Engineer: The target is a Phasin domain-containing protein, with this sequence: MAETGLSAATMIDQQVKELDAIATRTIQDFNTTLGTERMGQWKIRTVALLQQHAGQSAADELARKTPGMAFTNDLIEEFTDEVETYRSYLVTLAKRIRAAAPPAAG

The starting nanobody, numbered sequentially along its chain, is: EVQLLESGGGLVQPGGSLRLSCAASGFTISGYLMSWVRQAPGKGPEWVSGIVGSPAFTYYADSVKGRFTISRDNSKNTLYLQMNSLRAEDTAVYYCARVRSGGGPESIEILYRGQGTLVTVSS

In silico complex, binder last:
């Protein structure tokens, strides 16, 4: 069964919200060990959802993303670089999906 | 050379507002954990607020939560602190700082700071 582009973009938006929630909690409690663990679990789930709803190419691309590099070995900076890496890809992907979708029926 | 230049301090009545600015040079602030730290007369430094990431995540000490807002303008490489509902206990020299998180809660280390800007809240 084909998934509509709008449904896939909505799923991606939800995954971005979950990532932002993980990031917010991590920064508030300064616990990057737990935050990185949660983000890892989130990434596995998000790759699977992309495979189901957005296609294998999108899933593979997210799976291949590597964490960003911190300039000072700061754990919060390293954590937020990783968040940004995944977040920016997903936001761009959702925009691309919406731009390719037919206009919504009135 | 890393430089941080704070401005916007002054004398204000309780309940008033001030906006502090910090012009940074020698590095790009969006890549780093940036903070405001204050030091009241006769007291040690107190961390006030931090901002990190793109998009920005912000966080605050309990003593200022709901009254202060940290922000930055990456195109101007400038950090801000909007201070509302000011109280006498907010009187301090305010420093813009690049910090290290230290890998755990409450392990914030100041790497660089400016000379500070004085905020006096008095009737």
């Amino acid at each position: 069964m084909a998934e509509t582009g709008l449904s896939a973009a909505t799923m991606i938006d939800q995954q971005v919200k979950e990532l932002d929630a993980i990031a917010t909690r991590t920064i508030q409690d300064f616990n990057t060990t737990l935050g990185t663990e949660r983000m890892g679990q989130w990434k596995i789930r998000t790759v699977a959802l992309l495979q189901q709803h957005a296609g294998q190419s999108a899933a593979d691309e997210l799976a291949r993303k590597t964490p960003g590099m911190a300039f000072t070995n700061d754990l919060i900076e390293e954590f937020t670089d990783e968040v940004e890496t995944y977040r920016s890809y997903l936001v761009t992907l959702a925009k691309r999906i919406r731009a390719a979708a037919p206009p919504a029926a009135g | 050379e890393v430089q941080l230049l704070e401005s916007g301090g002054g004398l204000v009545q309780p309940g008033g507002s001030l906006r502090l600015s910090c012009a940074a040079s020698g590095f790009t602030i969006s890549g780093y954990l940036m903070s405001w730290v204050r030091q009241a007369p006769g007291k040690g430094p107190e961390w006030v607020s931090g901002i990190v990431g793109s998009p920005a995540f912000t966080y605050y000490a309990d003593s200022v939560k709901g009254r202060f807002t940290i922000s930055r303008d990456n195109s101007k490489n400038t950090l801000y602190l909007q201070m509302n509902s000011l109280r006498a206990e907010d009187t301090a020299v305010y420093y813009c700082a690049r910090v290290r998180s230290g890998g755990g809660p409450e392990s914030i280390e100041i790497l660089y700071r400016g000379q500070g800007t004085l905020v006096t809240v008095s009737s």

Analyst: Every structure and outcome here comes from a computational prediction, with nothing measured in a lab.

Engineer: What does L33V/S101N do to the binder's affinity for the target?

Analyst: It lowers the predicted affinity. The substitutions shorten a hydrophobic side chain in CDR1 and swap a hydroxyl for a larger amide in CDR3. Neither this variant nor the starting design has a reliable pose, so contacts can't explain the drop. The starting design remains the parent.

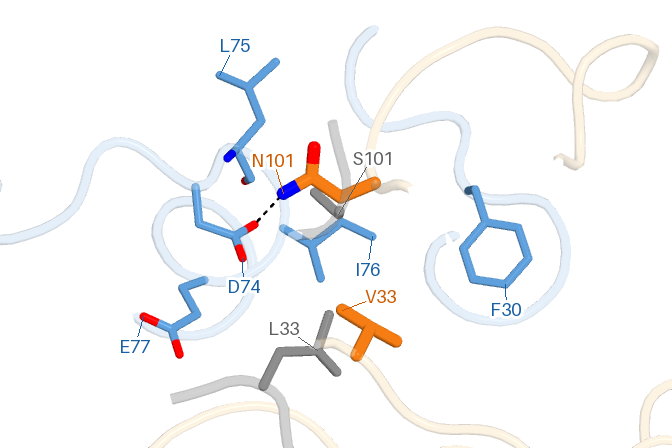
Close-up of L33V/S101N, with old side chains in gray, new ones in orange, and target residues F30, D74, L75, I76 and E77 in blue. Throughout, dashed lines are the polar contacts of just the one model drawn; the text counts only contacts that most of the models share.

Engineer: Is F57N/R98L an upgrade over the parent for binding?

Analyst: No, it's a predicted downgrade. The binder gives up an aromatic ring in CDR2 and a positive charge in CDR3. Either loss could matter, but its placement on the target is uncertain both before and after.

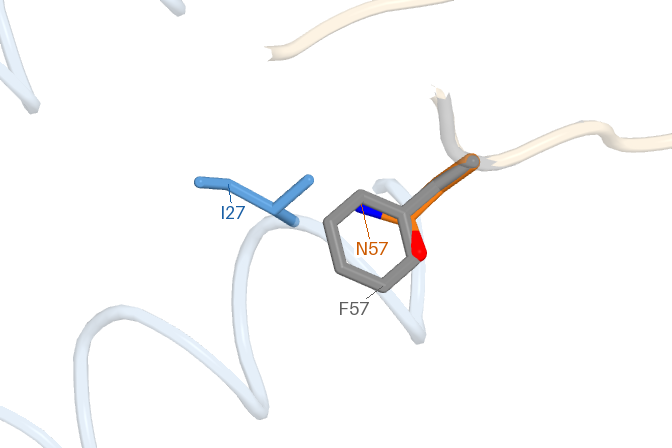
F57N near target I27, with the parent laid onto the variant's pose.

Engineer: How should the S54L variant rank against the parent in binding the target?

Analyst: Far above it, by prediction. With leucine replacing a small polar serine in CDR2, the previously unsettled binder takes a defined pose, where its L54 rests against target E84. Glutamate has a hydrocarbon stem beneath its charged tip, which may give leucine a surface to cover. This variant becomes the parent.

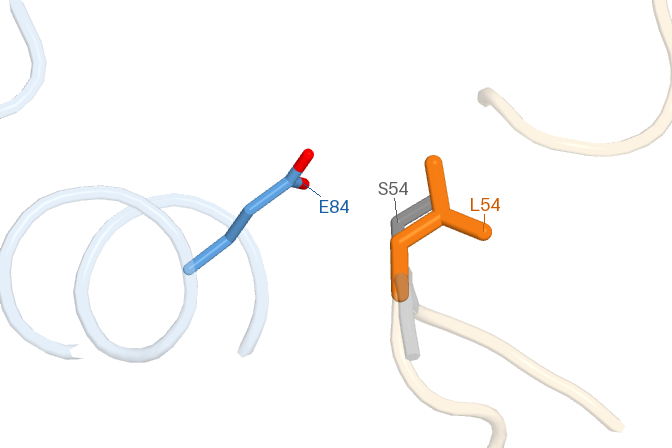
S54L beside target E84.

Engineer: How would V52G/T58A change the interaction with the target?

Analyst: It would be expected to weaken it greatly. In the parent's CDR2, V52 nestles against target I76, E77 and T80, while T58 makes a backbone hydrogen bond to target Q28. The variant can't be placed reliably. Glycine removes valine's nonpolar packing surface, a plausible cause, though the two substitutions aren't separated.

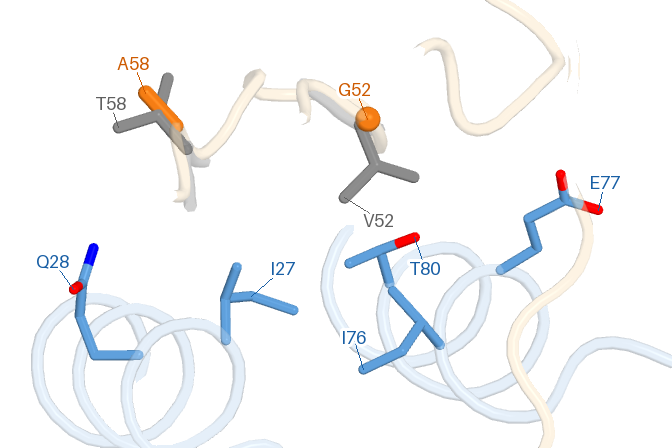
V52G/T58A laid onto the parent's pose, with target I27, Q28, I76, E77 and T80.

Engineer: What does G53R/P105S do to affinity?

Analyst: It sharply lowers the computed affinity. The parent's G53 in CDR2 just grazes target T80, and its P105 in CDR3 lies against target F30. Afterward, no dependable pose remains. Arginine may crowd the target helix, or serine may be a poor partner for the aromatic ring, or both.

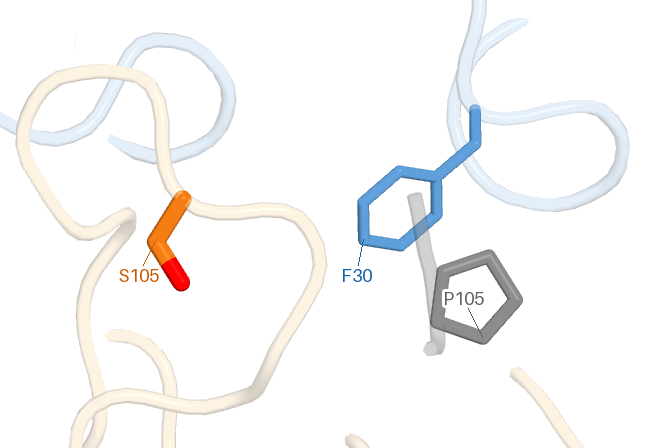
P105S laid onto the parent's pose, beside target F30.

Engineer: Is P105I an upgrade for binding?

Analyst: No, it's a large downgrade in the prediction. The parent's proline contacts target F30, whereas with isoleucine the whole pose becomes uncertain. Being hydrophobic is apparently not enough at this position. Isoleucine branches close to the backbone, a shape that may fit this part of CDR3 poorly.

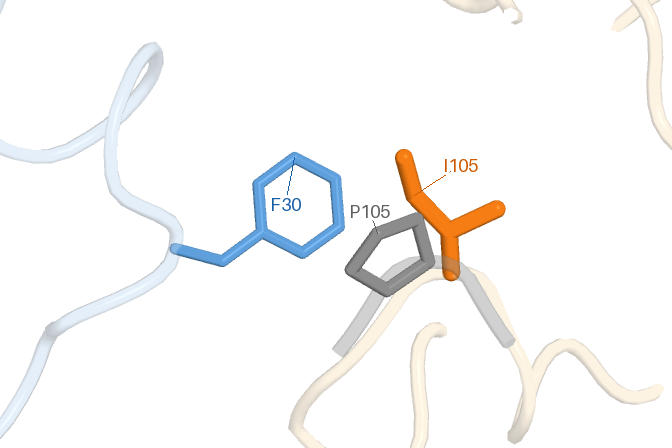
P105I beside target F30.

Engineer: Where should G104T rank against the parent?

Analyst: Above it in predicted binding. This CDR3 position only brushes target F30, whether it holds glycine or threonine. The new contact is over in CDR2, where binder F57 now meets target V83. Threonine might restrict a flexible loop and adjust how the binder sits, but its own contacts don't explain the gain. G104T joins S54L in the parent.

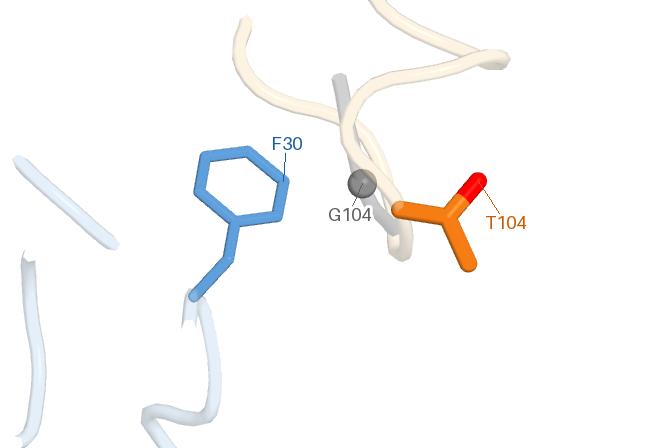
G104T beside target F30.

Engineer: How would Y59F/P105E change the interaction?

Analyst: It's predicted to weaken it severely. In the parent, Y59 in CDR2 lightly touches target I27 and Q28, and P105 sits against target F30. The variant has no trustworthy pose. It loses a hydroxyl and gains a negative charge, which may be unwelcome at a site with several acidic residues, but neither substitution can be singled out.

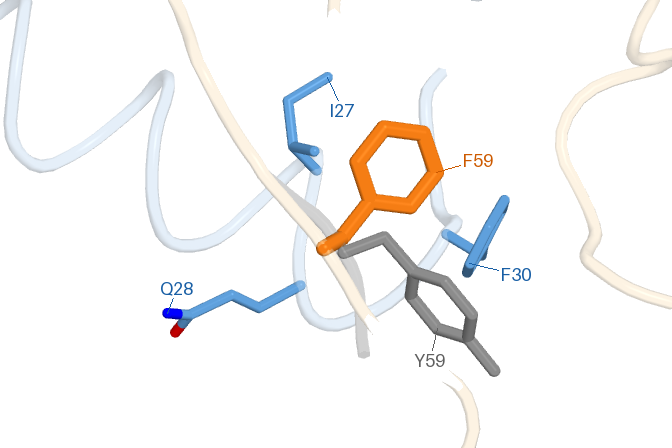
Y59F with target I27, Q28 and F30.

Engineer: What does V52W/G53L do to the binder's affinity?

Analyst: It lowers the modelled affinity a great deal. Binder V52 fits among target I27, I76, E77 and T80, with binder G53 skimming T80. Once both are enlarged, the binder no longer settles convincingly. The likely reading is that this stretch of CDR2 lies too close to the target for so much bulk, even hydrophobic bulk.

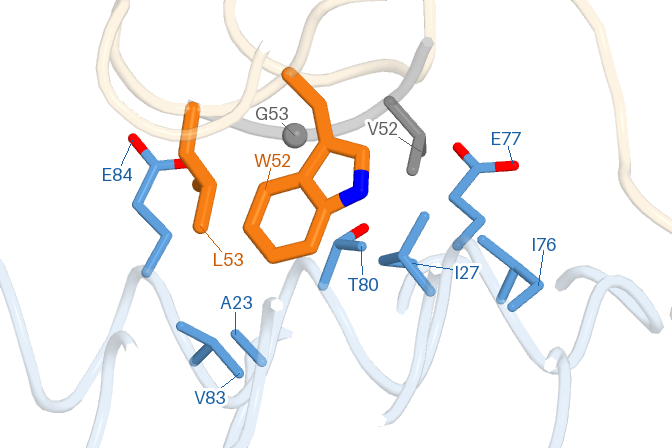
V52W/G53L with target A23, I27, I76, E77, T80, V83 and E84.

Engineer: Is L54R an upgrade over the parent?

Analyst: No, predicted binding is much worse. Arginine might seem a natural partner for target E84, but it forms no salt bridge and makes only glancing contact where leucine packs. Elsewhere, binder Y59 and R100 gain contacts with target F30 and D74 respectively, and binder S101 trades a hydrogen bond to target D74 for a backbone one with target L75. These apparently don't compensate for the leucine's nonpolar fit.

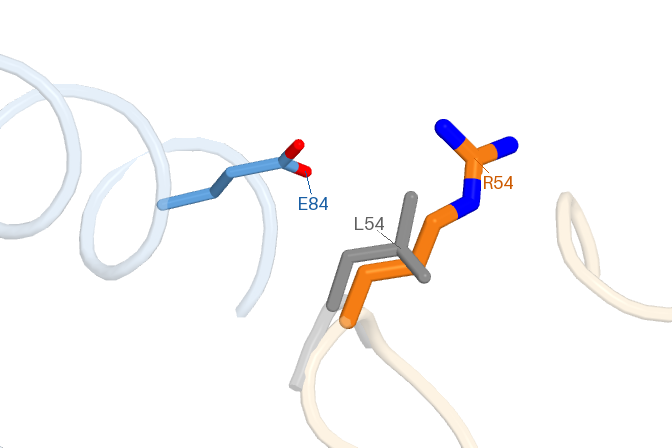
L54R beside target E84.

Engineer: How should Y32K/P105R rank against the parent?

Analyst: Above it in computed binding. In CDR1, K32 has less contact with target E77 than the tyrosine does, while in CDR3, R105 keeps the packing on target F30. Binder R98 gains a salt bridge with target E77, and binder L33 and Y59 both reach target F30, although binder S101 loses its hydrogen bonds to target D74.

Added positive charge may suit this acidic surface, and arginine can lie along an aromatic ring, but the credit belongs to the pair. Both substitutions are carried into the parent.

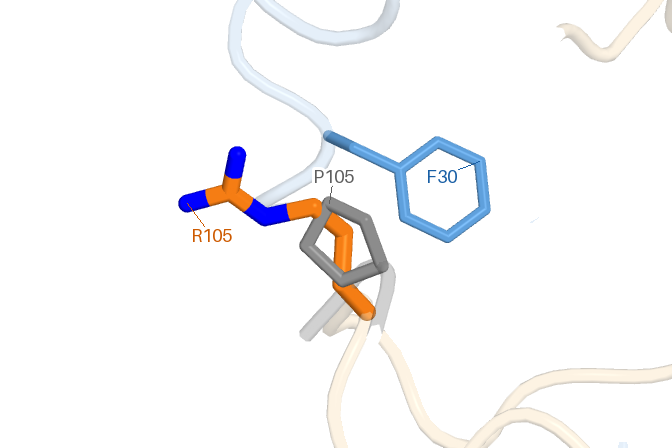
P105R beside target F30.

Engineer: How would L54E/P55A change the interaction with the target?

Analyst: It would weaken it substantially, according to the prediction. Binder E54 still lies against target E84, as leucine does, but now puts like charges together. Next door, alanine loses the proline's contact with target R87, and binder F57 comes away from target V83. Repulsion and lost packing could both contribute.

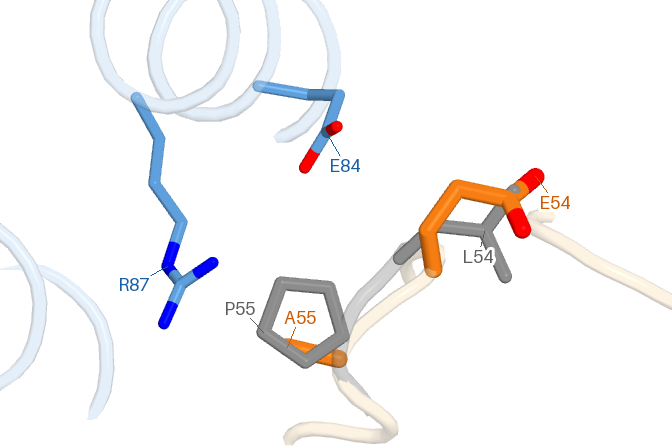
L54E/P55A with target E84 and R87.

Engineer: What does F57R do to affinity?

Analyst: Predicted affinity falls steeply. The parent's F57 covers target A23, T24, I27 and V83, a largely nonpolar helical patch. With arginine there, the binder's position becomes unreliable. A flexible, charged side chain is probably a poor replacement for a flat hydrophobic ring on that surface.

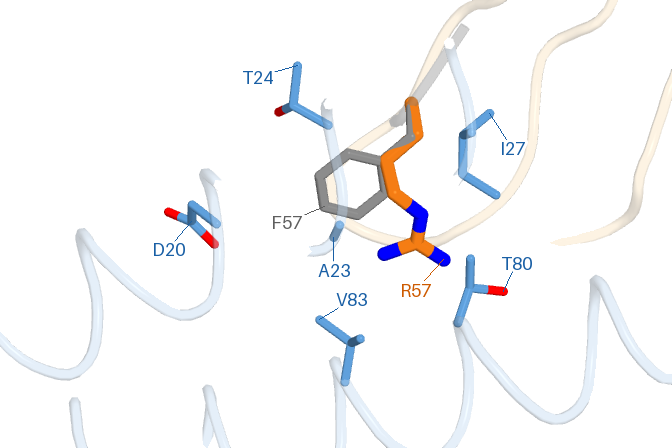
F57R laid onto the parent's pose, with target D20, A23, T24, I27, T80 and V83.

Engineer: Is G103L an upgrade for binding?

Analyst: No, it's modelled as a downgrade. G103 in CDR3 makes a backbone-to-backbone hydrogen bond with target T32. Leucine loses it and only grazes target F30 and L75. Binder S101 and R105 gain hydrogen bonds to target D74 and Q28 respectively, but binder L33 leaves target F30 and I76, and binder R100 leaves target D74. Glycine may permit a loop shape that leucine disturbs.

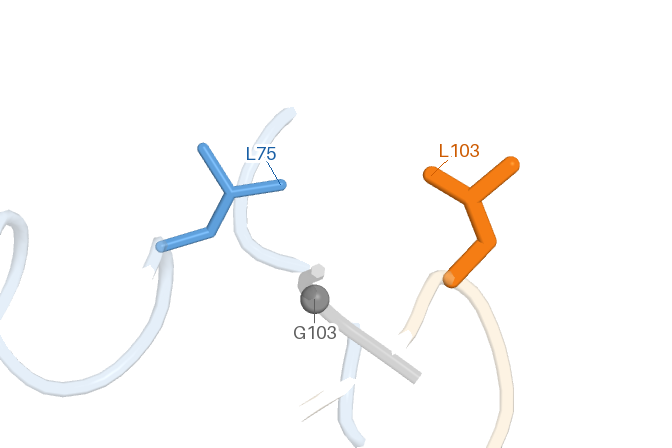
G103L near target L75, with the parent laid onto the variant's pose.

Engineer: Where should P55R rank against the parent?

Analyst: Below it in expected binding. The arginine keeps the proline's contact with target R87 and adds a salt bridge to target D20. However, it also puts a positive charge next to that of R87, and binder F57 loses target V83. The repulsion, or the loss of proline's rigidity in CDR2, seems to outweigh the new bridge.

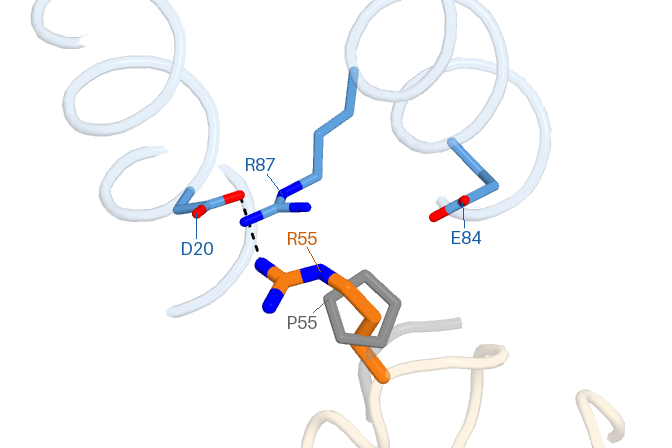
P55R with target D20, E84 and R87.

Engineer: How would G103D change the interaction?

Analyst: It's predicted to weaken it. Like leucine, aspartate gives up the backbone bond to target T32 for faint contact with target F30 and L75. Binder S101 gains hydrogen bonds to target D74 but loses its backbone pairing with target L75, and binder L33 again leaves target F30 and I76. Such different side chains doing similar damage suggests that the loop depends on glycine's small size or flexibility.

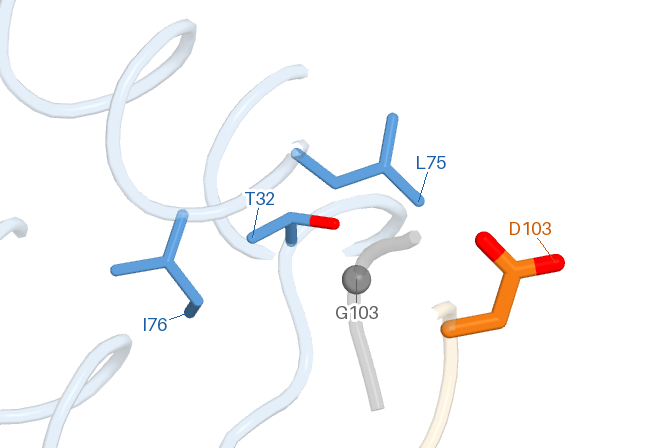
G103D with target T32, L75 and I76.

Engineer: What does L33Y do to the binder's affinity?

Analyst: It lowers the computed affinity. Tyrosine retains this CDR1 leucine's packing against target F30, I76 and E77, and its backbone hydrogen bond to E77. The changes lie around it: binder W47 and S101 lose target F30, binder F57 trades target T24 for D20, and binder Y59 and Y60 pick up target Q28. The larger ring may nudge the interface into a poorer arrangement.

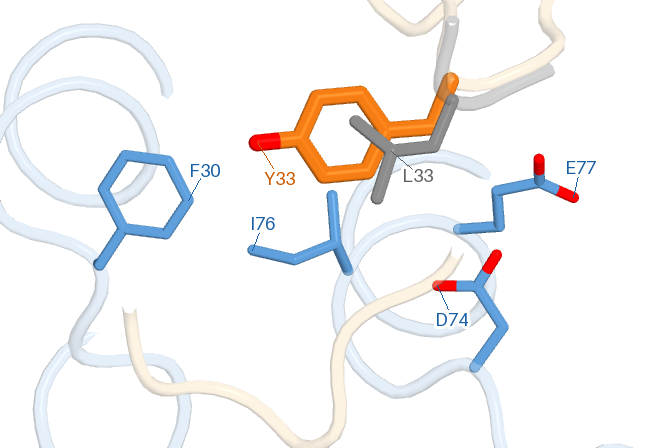
L33Y with target F30, D74, I76 and E77.

Engineer: Is L33I an upgrade over the parent?

Analyst: No, it's a major downgrade in predicted binding. Isoleucine keeps the backbone bond to target E77 and the contact with target I76, but its other packing shifts from target F30 and E77 to D74. Binder R98 loses its salt bridge with target E77, while binder R105 gains a hydrogen bond to the backbone of target Q28. Leucine and isoleucine are the same size, so the position of the branch probably matters.

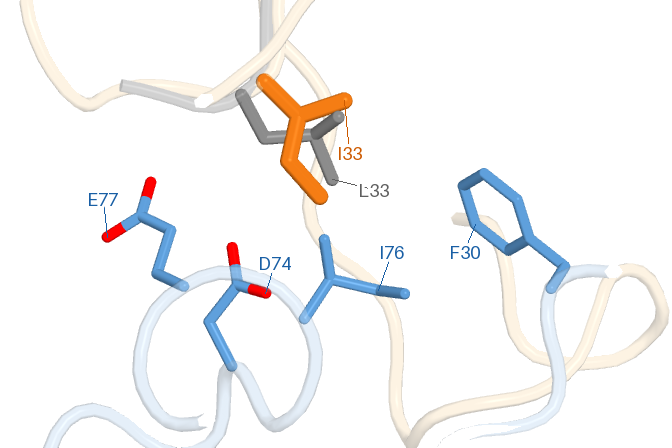
L33I with target F30, D74, I76 and E77.

Engineer: Which design ranks best overall?

Analyst: The one carrying Y32K/S54L/G104T/P105R, which has a confidently modelled interface and is predicted to bind far better than the starting design. Its sequence is: EVQLLESGGGLVQPGGSLRLSCAASGFTISGKLMSWVRQAPGKGPEWVSGIVGLPAFTYYADSVKGRFTISRDNSKNTLYLQMNSLRAEDTAVYYCARVRSGGTRESIEILYRGQGTLVTVSS

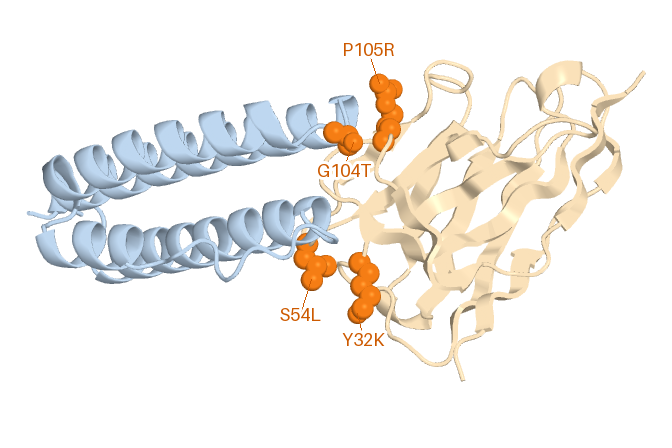
The whole final complex, with the target in pale blue, the binder in pale orange and the Y32K/S54L/G104T/P105R side chains as orange spheres.

Engineer: What does this target want from a binder?

Analyst: Against the target's helices, the predictions favor a closely fitted, nonpolar CDR2. That means a compact V52 at target I27, I76 and T80 with a small G53 beside it, leucine at 54 against target E84, proline at 55 against target R87, and an aromatic F57 across target A23, T24, I27 and V83.

They also favor surrounding the target's loop residue F30 with binder L33, W47, Y59, S101, R105 and I108, with leucine preferred at 33 over isoleucine or tyrosine. CDR3 contributes backbone hydrogen bonds, from S101 to target N73, L75 and I76 and from a glycine at 103 to target T32, while threonine does better than glycine at 104. Binder R98 and R100 meet the acidic target residues E77 and D74, and binder K32 and R105 help when introduced together.

The predictions argue against charge at binder positions 54 and 57, arginine at 55, isoleucine at 105, a side chain at 103, and enlarging 52 and 53 together. A nearby opposite charge on the target is not enough reason to replace a side chain that already fits.